# Nanobody substitutions at a hydrophobic site on a HigA antidote protein

A protein surface rich in tryptophan, phenylalanine, isoleucine and methionine offers much nonpolar area to bury, but few polar groups to fix a partner's orientation. A largely helical site on the HigA family addiction module antidote protein from Alcaligenaceae posed this problem for a 118-residue nanobody. All structures and binding effects described here were computed, and none was tested experimentally.

Target sequence: MWVSHASRQLGVSRVQFSRFINGRAGVTPDLAIRLSKWIPAPTAIMWLQMQADYDLWQAERSGRELQVEPAHGVPA

Starting nanobody: QVQLQESGGGLVQPGGSLRLSCAASGSISSIFIMGWYRQVPGKERELVATITSGGRTGFADSARGRFTISRGNAKNTVYLQMNNLKPEDTAVYYCWSFDLGGNSSWTWGQGTQVTVSS

Modelled complex:
Amino acid sequence: MWVSHASRQLGVSRVQFSRFINGRAGVTPDLAIRLSKWIPAPTAIMWLQMQADYDLWQAERSGRELQVEPAHGVPA
Amino acid sequence: QVQLQESGGGLVQPGGSLRLSCAASGSISSIFIMGWYRQVPGKERELVATITSGGRTGFADSARGRFTISRGNAKNTVYLQMNNLKPEDTAVYYCWSFDLGGNSSWTWGQGTQVTVSS
């Protein structure tokens, strides 16, 4: 019931809203704009910054080894 | 219904630190986002920091790098850690929440005074 009311207010499908709330979908620019109009708290740009910070934190915790050669070479 | 209780305000010297707490009670399972506003008398409220139920955090430019926001283990308390405080941080700090229960509602607390003065 409340998912239907919230999603209607926000102008997105119930599936899209449910995925967002449950952490299965990130914040797109379209969603960020909708969120900023829906509640008075974060601005659209702040929503996107929050998503970017979170994604970076997740990537750094993943334990993946990334092989990157520095652009200026490796000191001897 | 969500009720919010702030604490931790006070008088501190420039460069000092304070930790504000906001305890949520009532129907807290549907809280989507919590955060902090501050207000200097005669001015509009300014968003300071936010934290979502999923752990995502956001900060106003004036707070980024100096303040952090976190949730307690039970996830019904939110903390604002304020470091390197400046006189311009003097304000009443309000905790707020937005919950998705019923008709989606916004709640805020009574406020706690933070004064930064030598």
């Amino acid at each position: 019931m409340w998912v239907s009311h919230a999603s209607r207010q926000l102008g997105v499908s119930r599936v899209q809203f449910s995925r967002f709330i449950n952490g299965r979908a990130g914040v797109t620019p379209d969603l960020a704009i909708r969120l900023s109009k829906w509640i008075p708290a974060p601005t659209a740009i702040m929503w996107l910054q929050m998503q970017a910070d979170y994604d970076l934190w997740q990537a750094e915790r993943s334990g993946r080894e990334l092989q990157v050669e520095p652009a200026h070479g490796v000191p001897a | 219904q969500v009720q919010l209780q702030e604490s931790g305000g006070g008088l501190v010297q420039p460069g000092g630190s304070l930790r504000l707490s906001c305890a949520a009670s009532g129907s807290i399972s549907s809280i989507f986002i919590m955060g902090w506003y501050r207000q200097v008398p005669g001015k509009e409220r300014e968003l300071v920091a936010t934290i979502t139920s999923g752990g995502r955090t956001g900060f106003a430019d004036s707070a980024r790098g100096r303040f952090t926001i976190s949730r307690g283990n039970a996830k019904n308390t939110v903390y604002l850690q304020m470091n390197n405080l400046k006189p311009e941080d003097t304000a009443v700090y309000y905790c707020w929440s937005f919950d998705l229960g019923g008709n989606s509602s916004w709640t805020w607390g009574q406020g706690t005074q933070v004064t930064v003065s030598s």

Numbering is sequential along each chain and follows no antibody scheme. Every substitution was made in the nanobody, and each candidate was built from and compared with the current lead, initially the starting design.

## R56→G and G102→S

R56 in CDR2 lay against target M50 and Y54 and hydrogen-bonded to Q51, while G102 in CDR3 grazed target H5. Replaced together, they gave a candidate that scored below the starting design and was discarded. No reliable complex emerged. Removing the arginine side chain may have been costly, but its effect could not be separated from that of the serine.

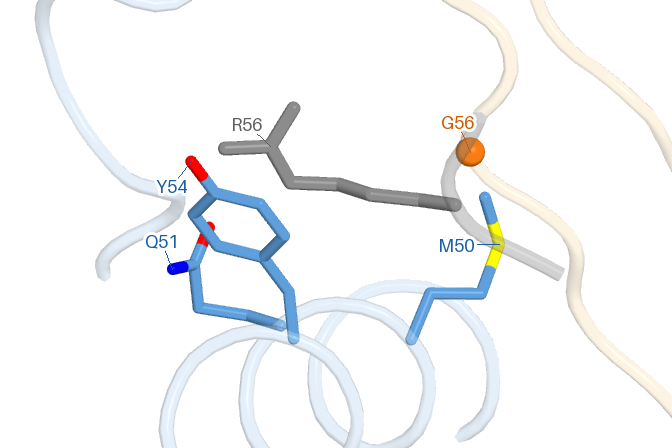
R56→G near target M50, Q51 and Y54, with the old side chain gray, the new one orange and target residues blue. Throughout, dashed lines are the polar contacts of just the one model drawn; the text counts only contacts that most of the models share.

## T52→W

T52 in CDR2 rested on target W47. Tryptophan here was predicted to weaken binding and was not retained. The binding mode became uncertain, perhaps because an indole needed more room than the threonine had occupied.

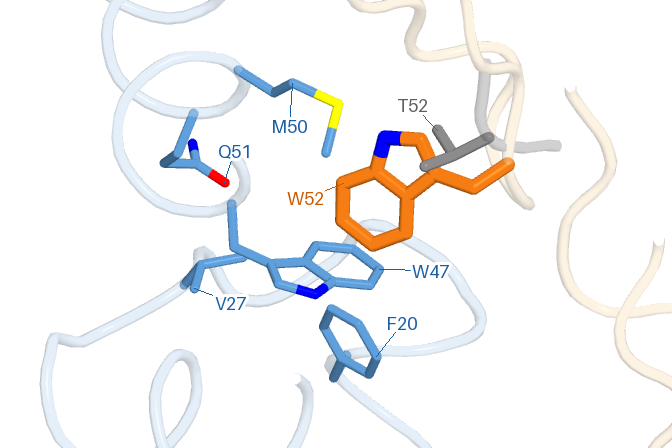
T52→W with target F20, W47 and M50.

## G58→L

G58 in CDR2 made only glancing contact with target M46 and M50. The leucine candidate was predicted to bind worse and was dropped. It could not be placed with confidence. Although methionines generally suit leucine, the backbone may have passed too close to admit this side chain.

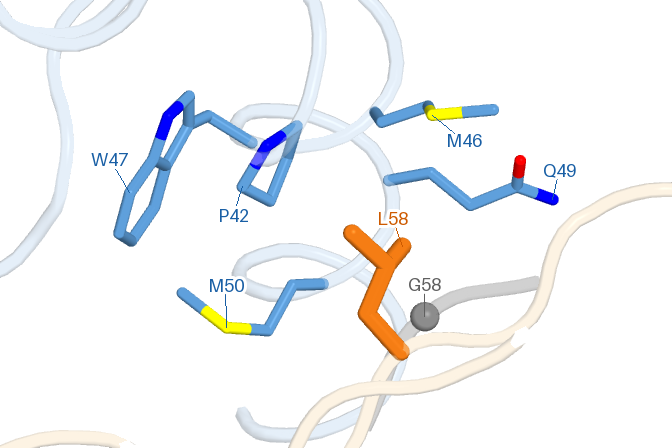
G58→L with target M46, W47 and M50.

## I33→L

I33 in CDR1 contacted target P42 and W47. Its isomer leucine was predicted to strengthen binding, and this candidate became the current lead. L33 kept W47 and exchanged P42 for I39, while the nanobody's G102 backbone gained a hydrogen bond to target H5. Moving the branch one carbon outward probably improved the fit without adding volume.

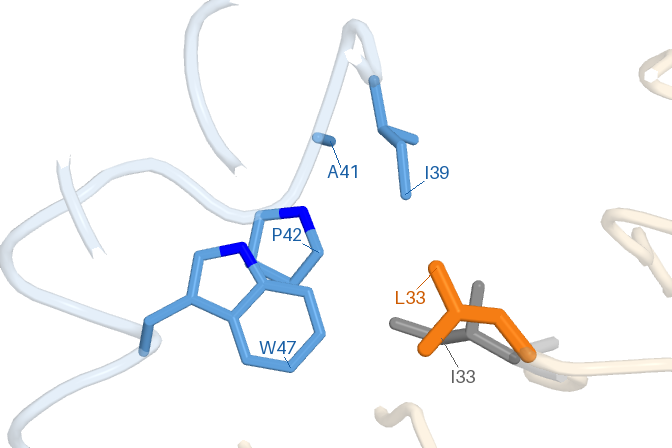
I33→L with target I39, P42 and W47.

## L33→F

L33, which lay against target I39 and W47, was changed to phenylalanine. This candidate scored far below the current lead, so leucine stayed. No dependable binding mode was found, suggesting that the space could not take a rigid aromatic ring.

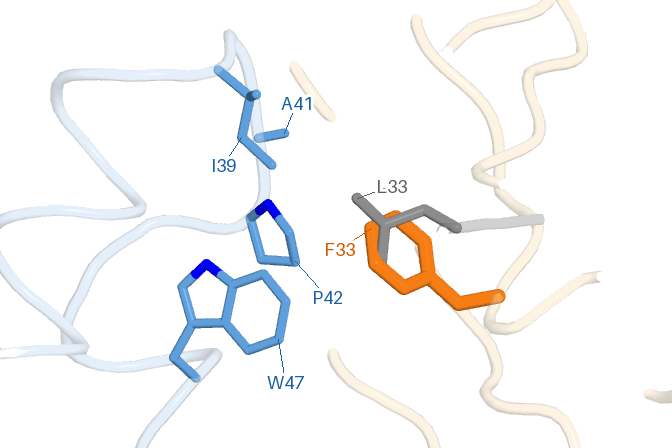
L33→F with target I39, P42 and W47.

## M34→I and T57→I

M34 in CDR1 had no persistent target contact, and T57 in CDR2 only brushed target M50 and D53. Together the two isoleucines were predicted to be beneficial, and both entered the current lead.

Neither made new contacts. Elsewhere, nanobody R56 settled against target G23 and M50 and hydrogen-bonded to the G23 backbone. Nanobody F32 lost target I39, and the G102 bond to target H5 disappeared. An indirect effect on loop conformation was plausible, but neither substitution could be credited alone.

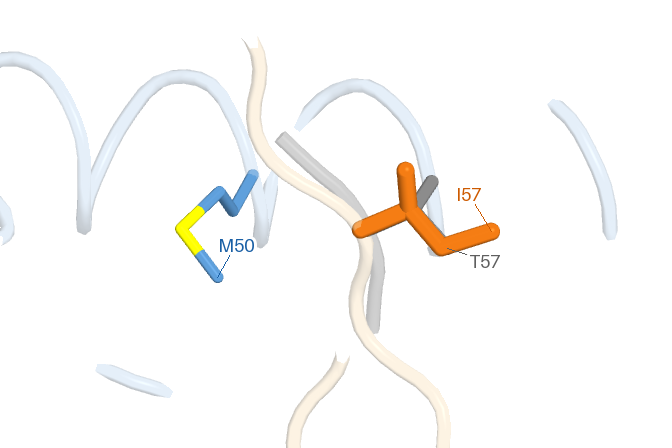
T57→I beside target M50.

## L33→Y

In the current lead, L33 packed against target W47. Tyrosine was predicted to destabilize the complex severely and was rejected. As with phenylalanine, no credible arrangement was obtained, pointing to the shared ring rather than the hydroxyl as the likely difficulty.

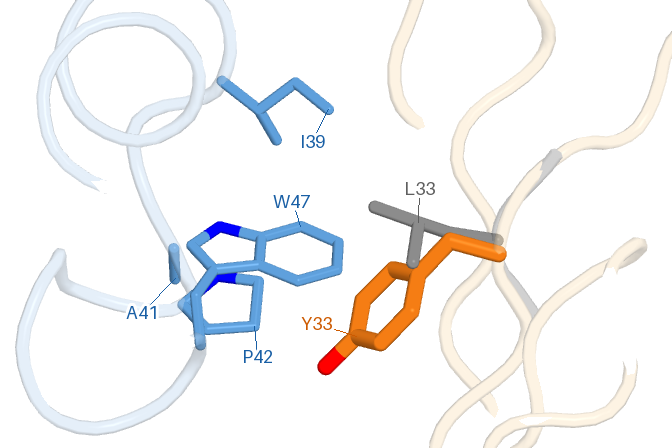
L33→Y with target I39, P42 and W47.

## R56→L

R56 lay along target G23, M50, Q51 and Y54, with hydrogen bonds to Q51 and the G23 backbone. The leucine candidate was predicted to bind better and became the current lead. L56 gave up the hydrogen bonds and the G23 contact but still covered M50, Q51 and Y54. This patch apparently valued nonpolar packing, which leucine could supply without the cost of partly desolvating a charge.

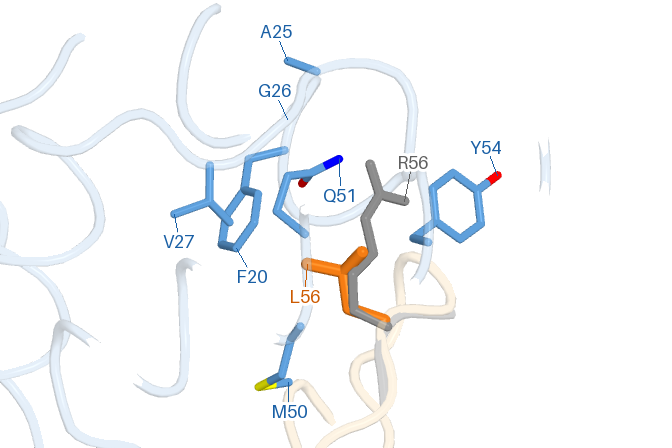
R56→L with target M50, Q51 and Y54.

## L56→T

L56, in contact with target M50, Q51 and Y54, was replaced by threonine. The change was predicted to be strongly deleterious and was not kept. T56 touched only M50. The shorter, more polar side chain probably lacked the reach that had let both arginine and leucine cover Q51 and Y54.

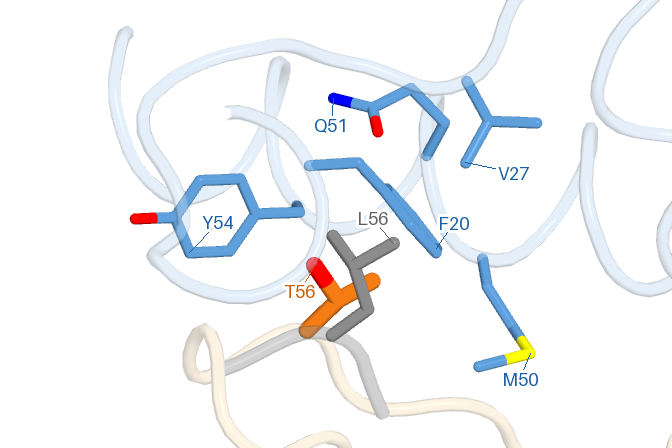
L56→T with target M50, Q51 and Y54.

## F98→R and L100→D

In CDR3, F98 rested on target W38 and I39, and L100 on target W2, F17, I21 and W38. The doubly substituted candidate scored below the current lead and was set aside.

R98 kept W38 and hydrogen-bonded to target Q9, whereas D100 retained only W2. Nanobody F32 and L47 gained contacts with target W2 and A41, respectively. These gains apparently did not offset placing charges against a nonpolar cluster, although the share of each substitution was unknown.

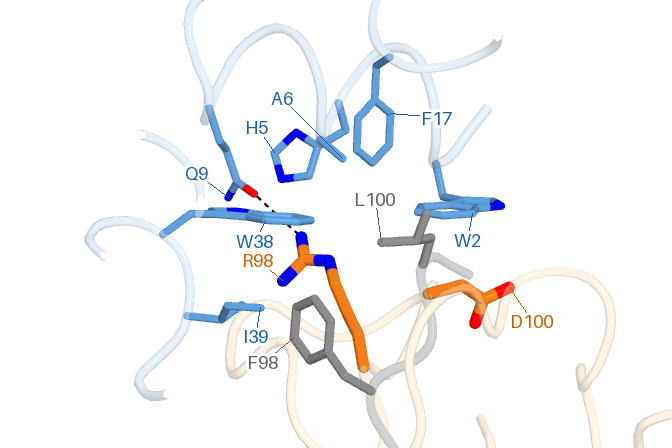
F98→R and L100→D with target W2, Q9, F17, W38 and I39.

## F32→E

F32 in CDR1 sat among target F20, I21, L35, W38 and W47. Glutamate was predicted to weaken binding greatly, and phenylalanine was retained. E32 reached only I21. Nanobody L56 gained target W47, but L100 lost target I21, and the backbone hydrogen bond between nanobody G54 and I21 broke. A carboxylate probably could neither fill this hydrophobic pocket nor remain well solvated in it.

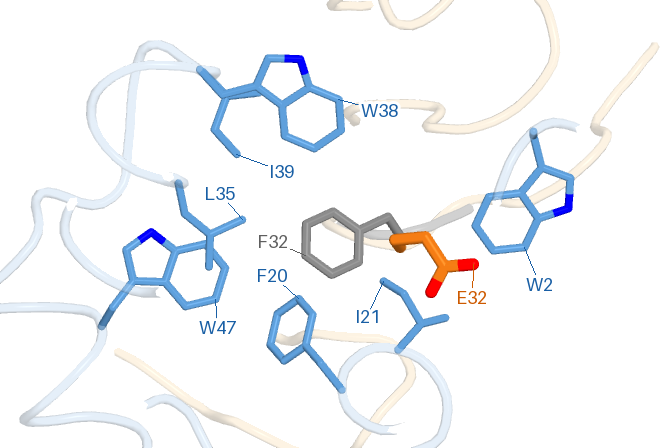
F32→E with target F20, I21, L35, W38 and W47.

## F98→L

F98 covered target W38 and I39. Substitution with leucine was predicted to be about neutral, and the current lead was unchanged. L98 contacted the same residues, suggesting that nonpolar contact mattered more here than aromaticity.

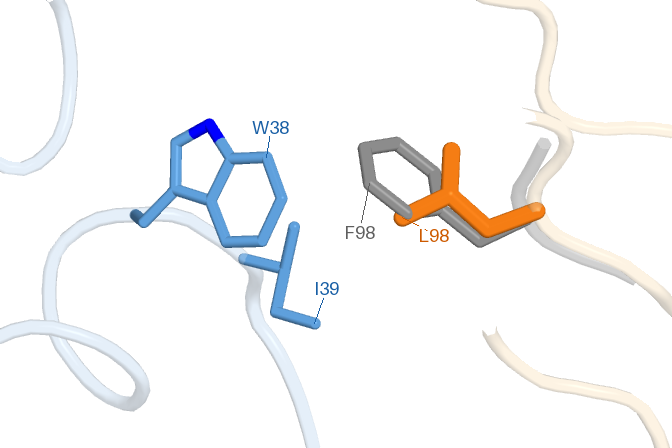
F98→L with target W38 and I39.

## L56→V and S104→H

L56 lay against target M50, Q51 and Y54, while S104 in CDR3 skimmed target H5, Q9 and W38. This pair of substitutions was predicted to give much worse binding and was discarded. The complex could not be modelled reliably. Valine shares threonine's short, β-branched shape and may have failed similarly, but crowding by histidine was also possible.

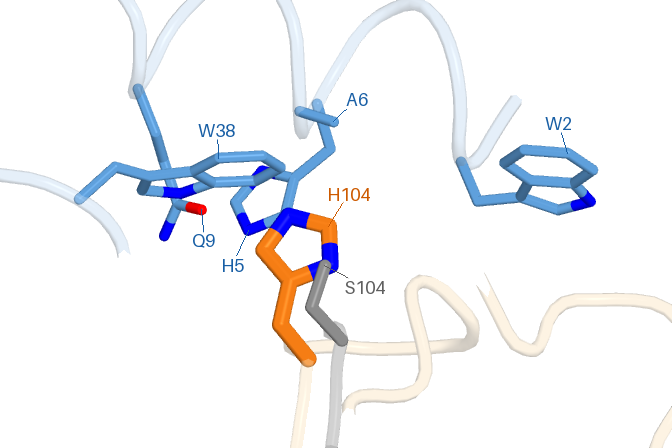
S104→H with target H5, Q9 and W38.

## L33→S

L33, still resting on target W47, was changed to serine. The candidate scored below the current lead and was not adopted. S33 made no lasting target contact, although nanobody L56 gained one with W47. Serine probably underfilled a space that the aromatic residues had overfilled.

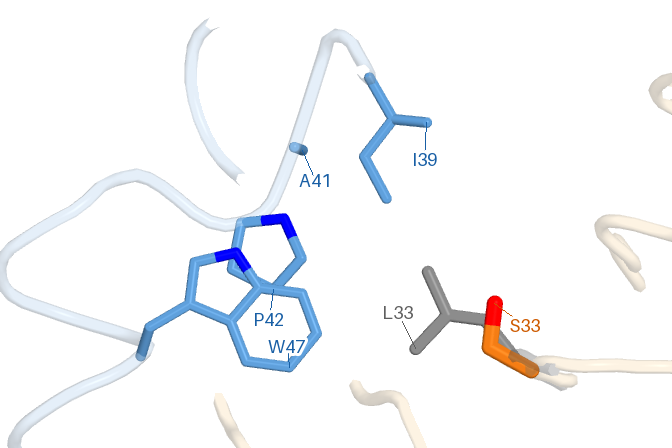
L33→S with target I39, P42 and W47.

## G101→N

G101 in CDR3 made marginal contact with target W2. The asparagine candidate scored about level with the current lead and did not replace it. N101 remained just as peripheral, which probably explained the tolerance. A new contact between nanobody L47 and target A41 brought no evident benefit.

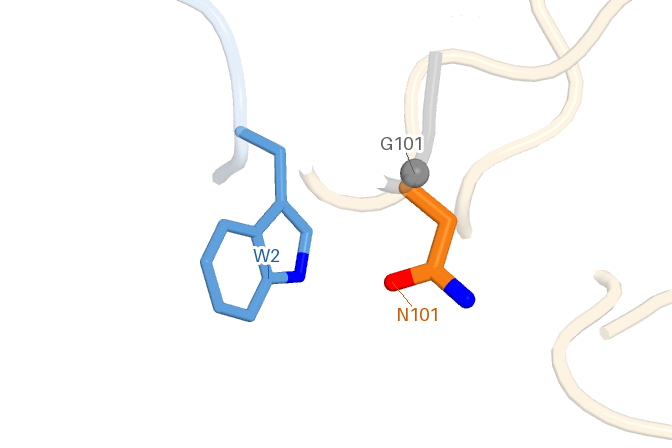
G101→N beside target W2.

## G55→V and F98→W

G55 in CDR2 grazed target Y54, and F98 lay on target W38 and I39. Jointly, the substitutions were predicted to destabilize the complex substantially, and neither was carried forward.

V55 packed against Y54, while W98 kept I39 and traded W38 for target P40. Nanobody S53 lost its hydrogen bond to the target I21 backbone, and L100 lost target F17 and I21. Either added bulk may have displaced the loops from their established contacts.

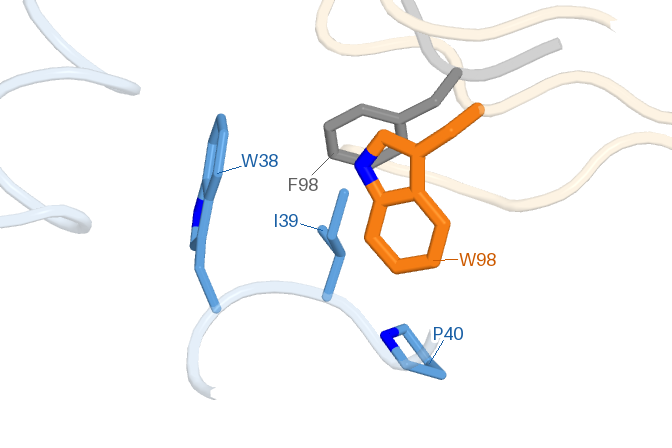
F98→W with target W38, I39 and P40.

## The resulting design

The best design carried I33→L, M34→I, R56→L and T57→I. It scored far above the starting nanobody, and its interface was predicted with confidence.

Final nanobody: QVQLQESGGGLVQPGGSLRLSCAASGSISSIFLIGWYRQVPGKERELVATITSGGLIGFADSARGRFTISRGNAKNTVYLQMNNLKPEDTAVYYCWSFDLGGNSSWTWGQGTQVTVSS

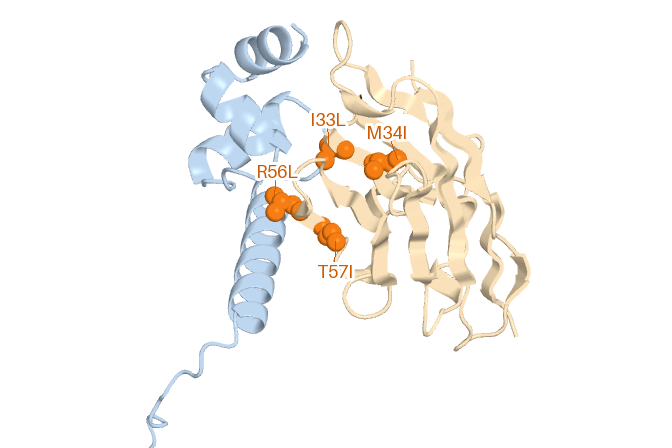
The final complex, with the target pale blue, the nanobody pale orange and side chains that differ from the start as orange spheres.

## What the predictions favor at this site

The predictions favor closely sized hydrophobic side chains. Nanobody F32 filled the pocket formed by target F20, I21, L35, W38 and W47, and L100 covered the adjoining W2, F17, I21 and W38. Leucine was the best residue tried at position 33, against target W47, and at position 56, across target M50, Q51 and Y54. Position 98 accepted phenylalanine or leucine against target W38 and I39. The isoleucines at 34 and 57 were supported only as a pair.

Nanobody T52 added packing on target W47, framework L47 on target P42 and M46, and W106 on target I39 and P40. Polar contacts ran from nanobody S53 and G54 to the target I21 backbone, and from framework R64 to target D53 as a salt bridge. Of these nanobody positions, only 52 was varied.

The predictions argue against charge at 32, aromatic rings or serine at 33, a short side chain at 56, tryptophan at 52 and leucine at 58. They also disfavor the charged pair at 98 and 100, and the bulkier pair at 55 and 98. On this surface, a well-fitted nonpolar contact could be worth more than the hydrogen bonds it replaced.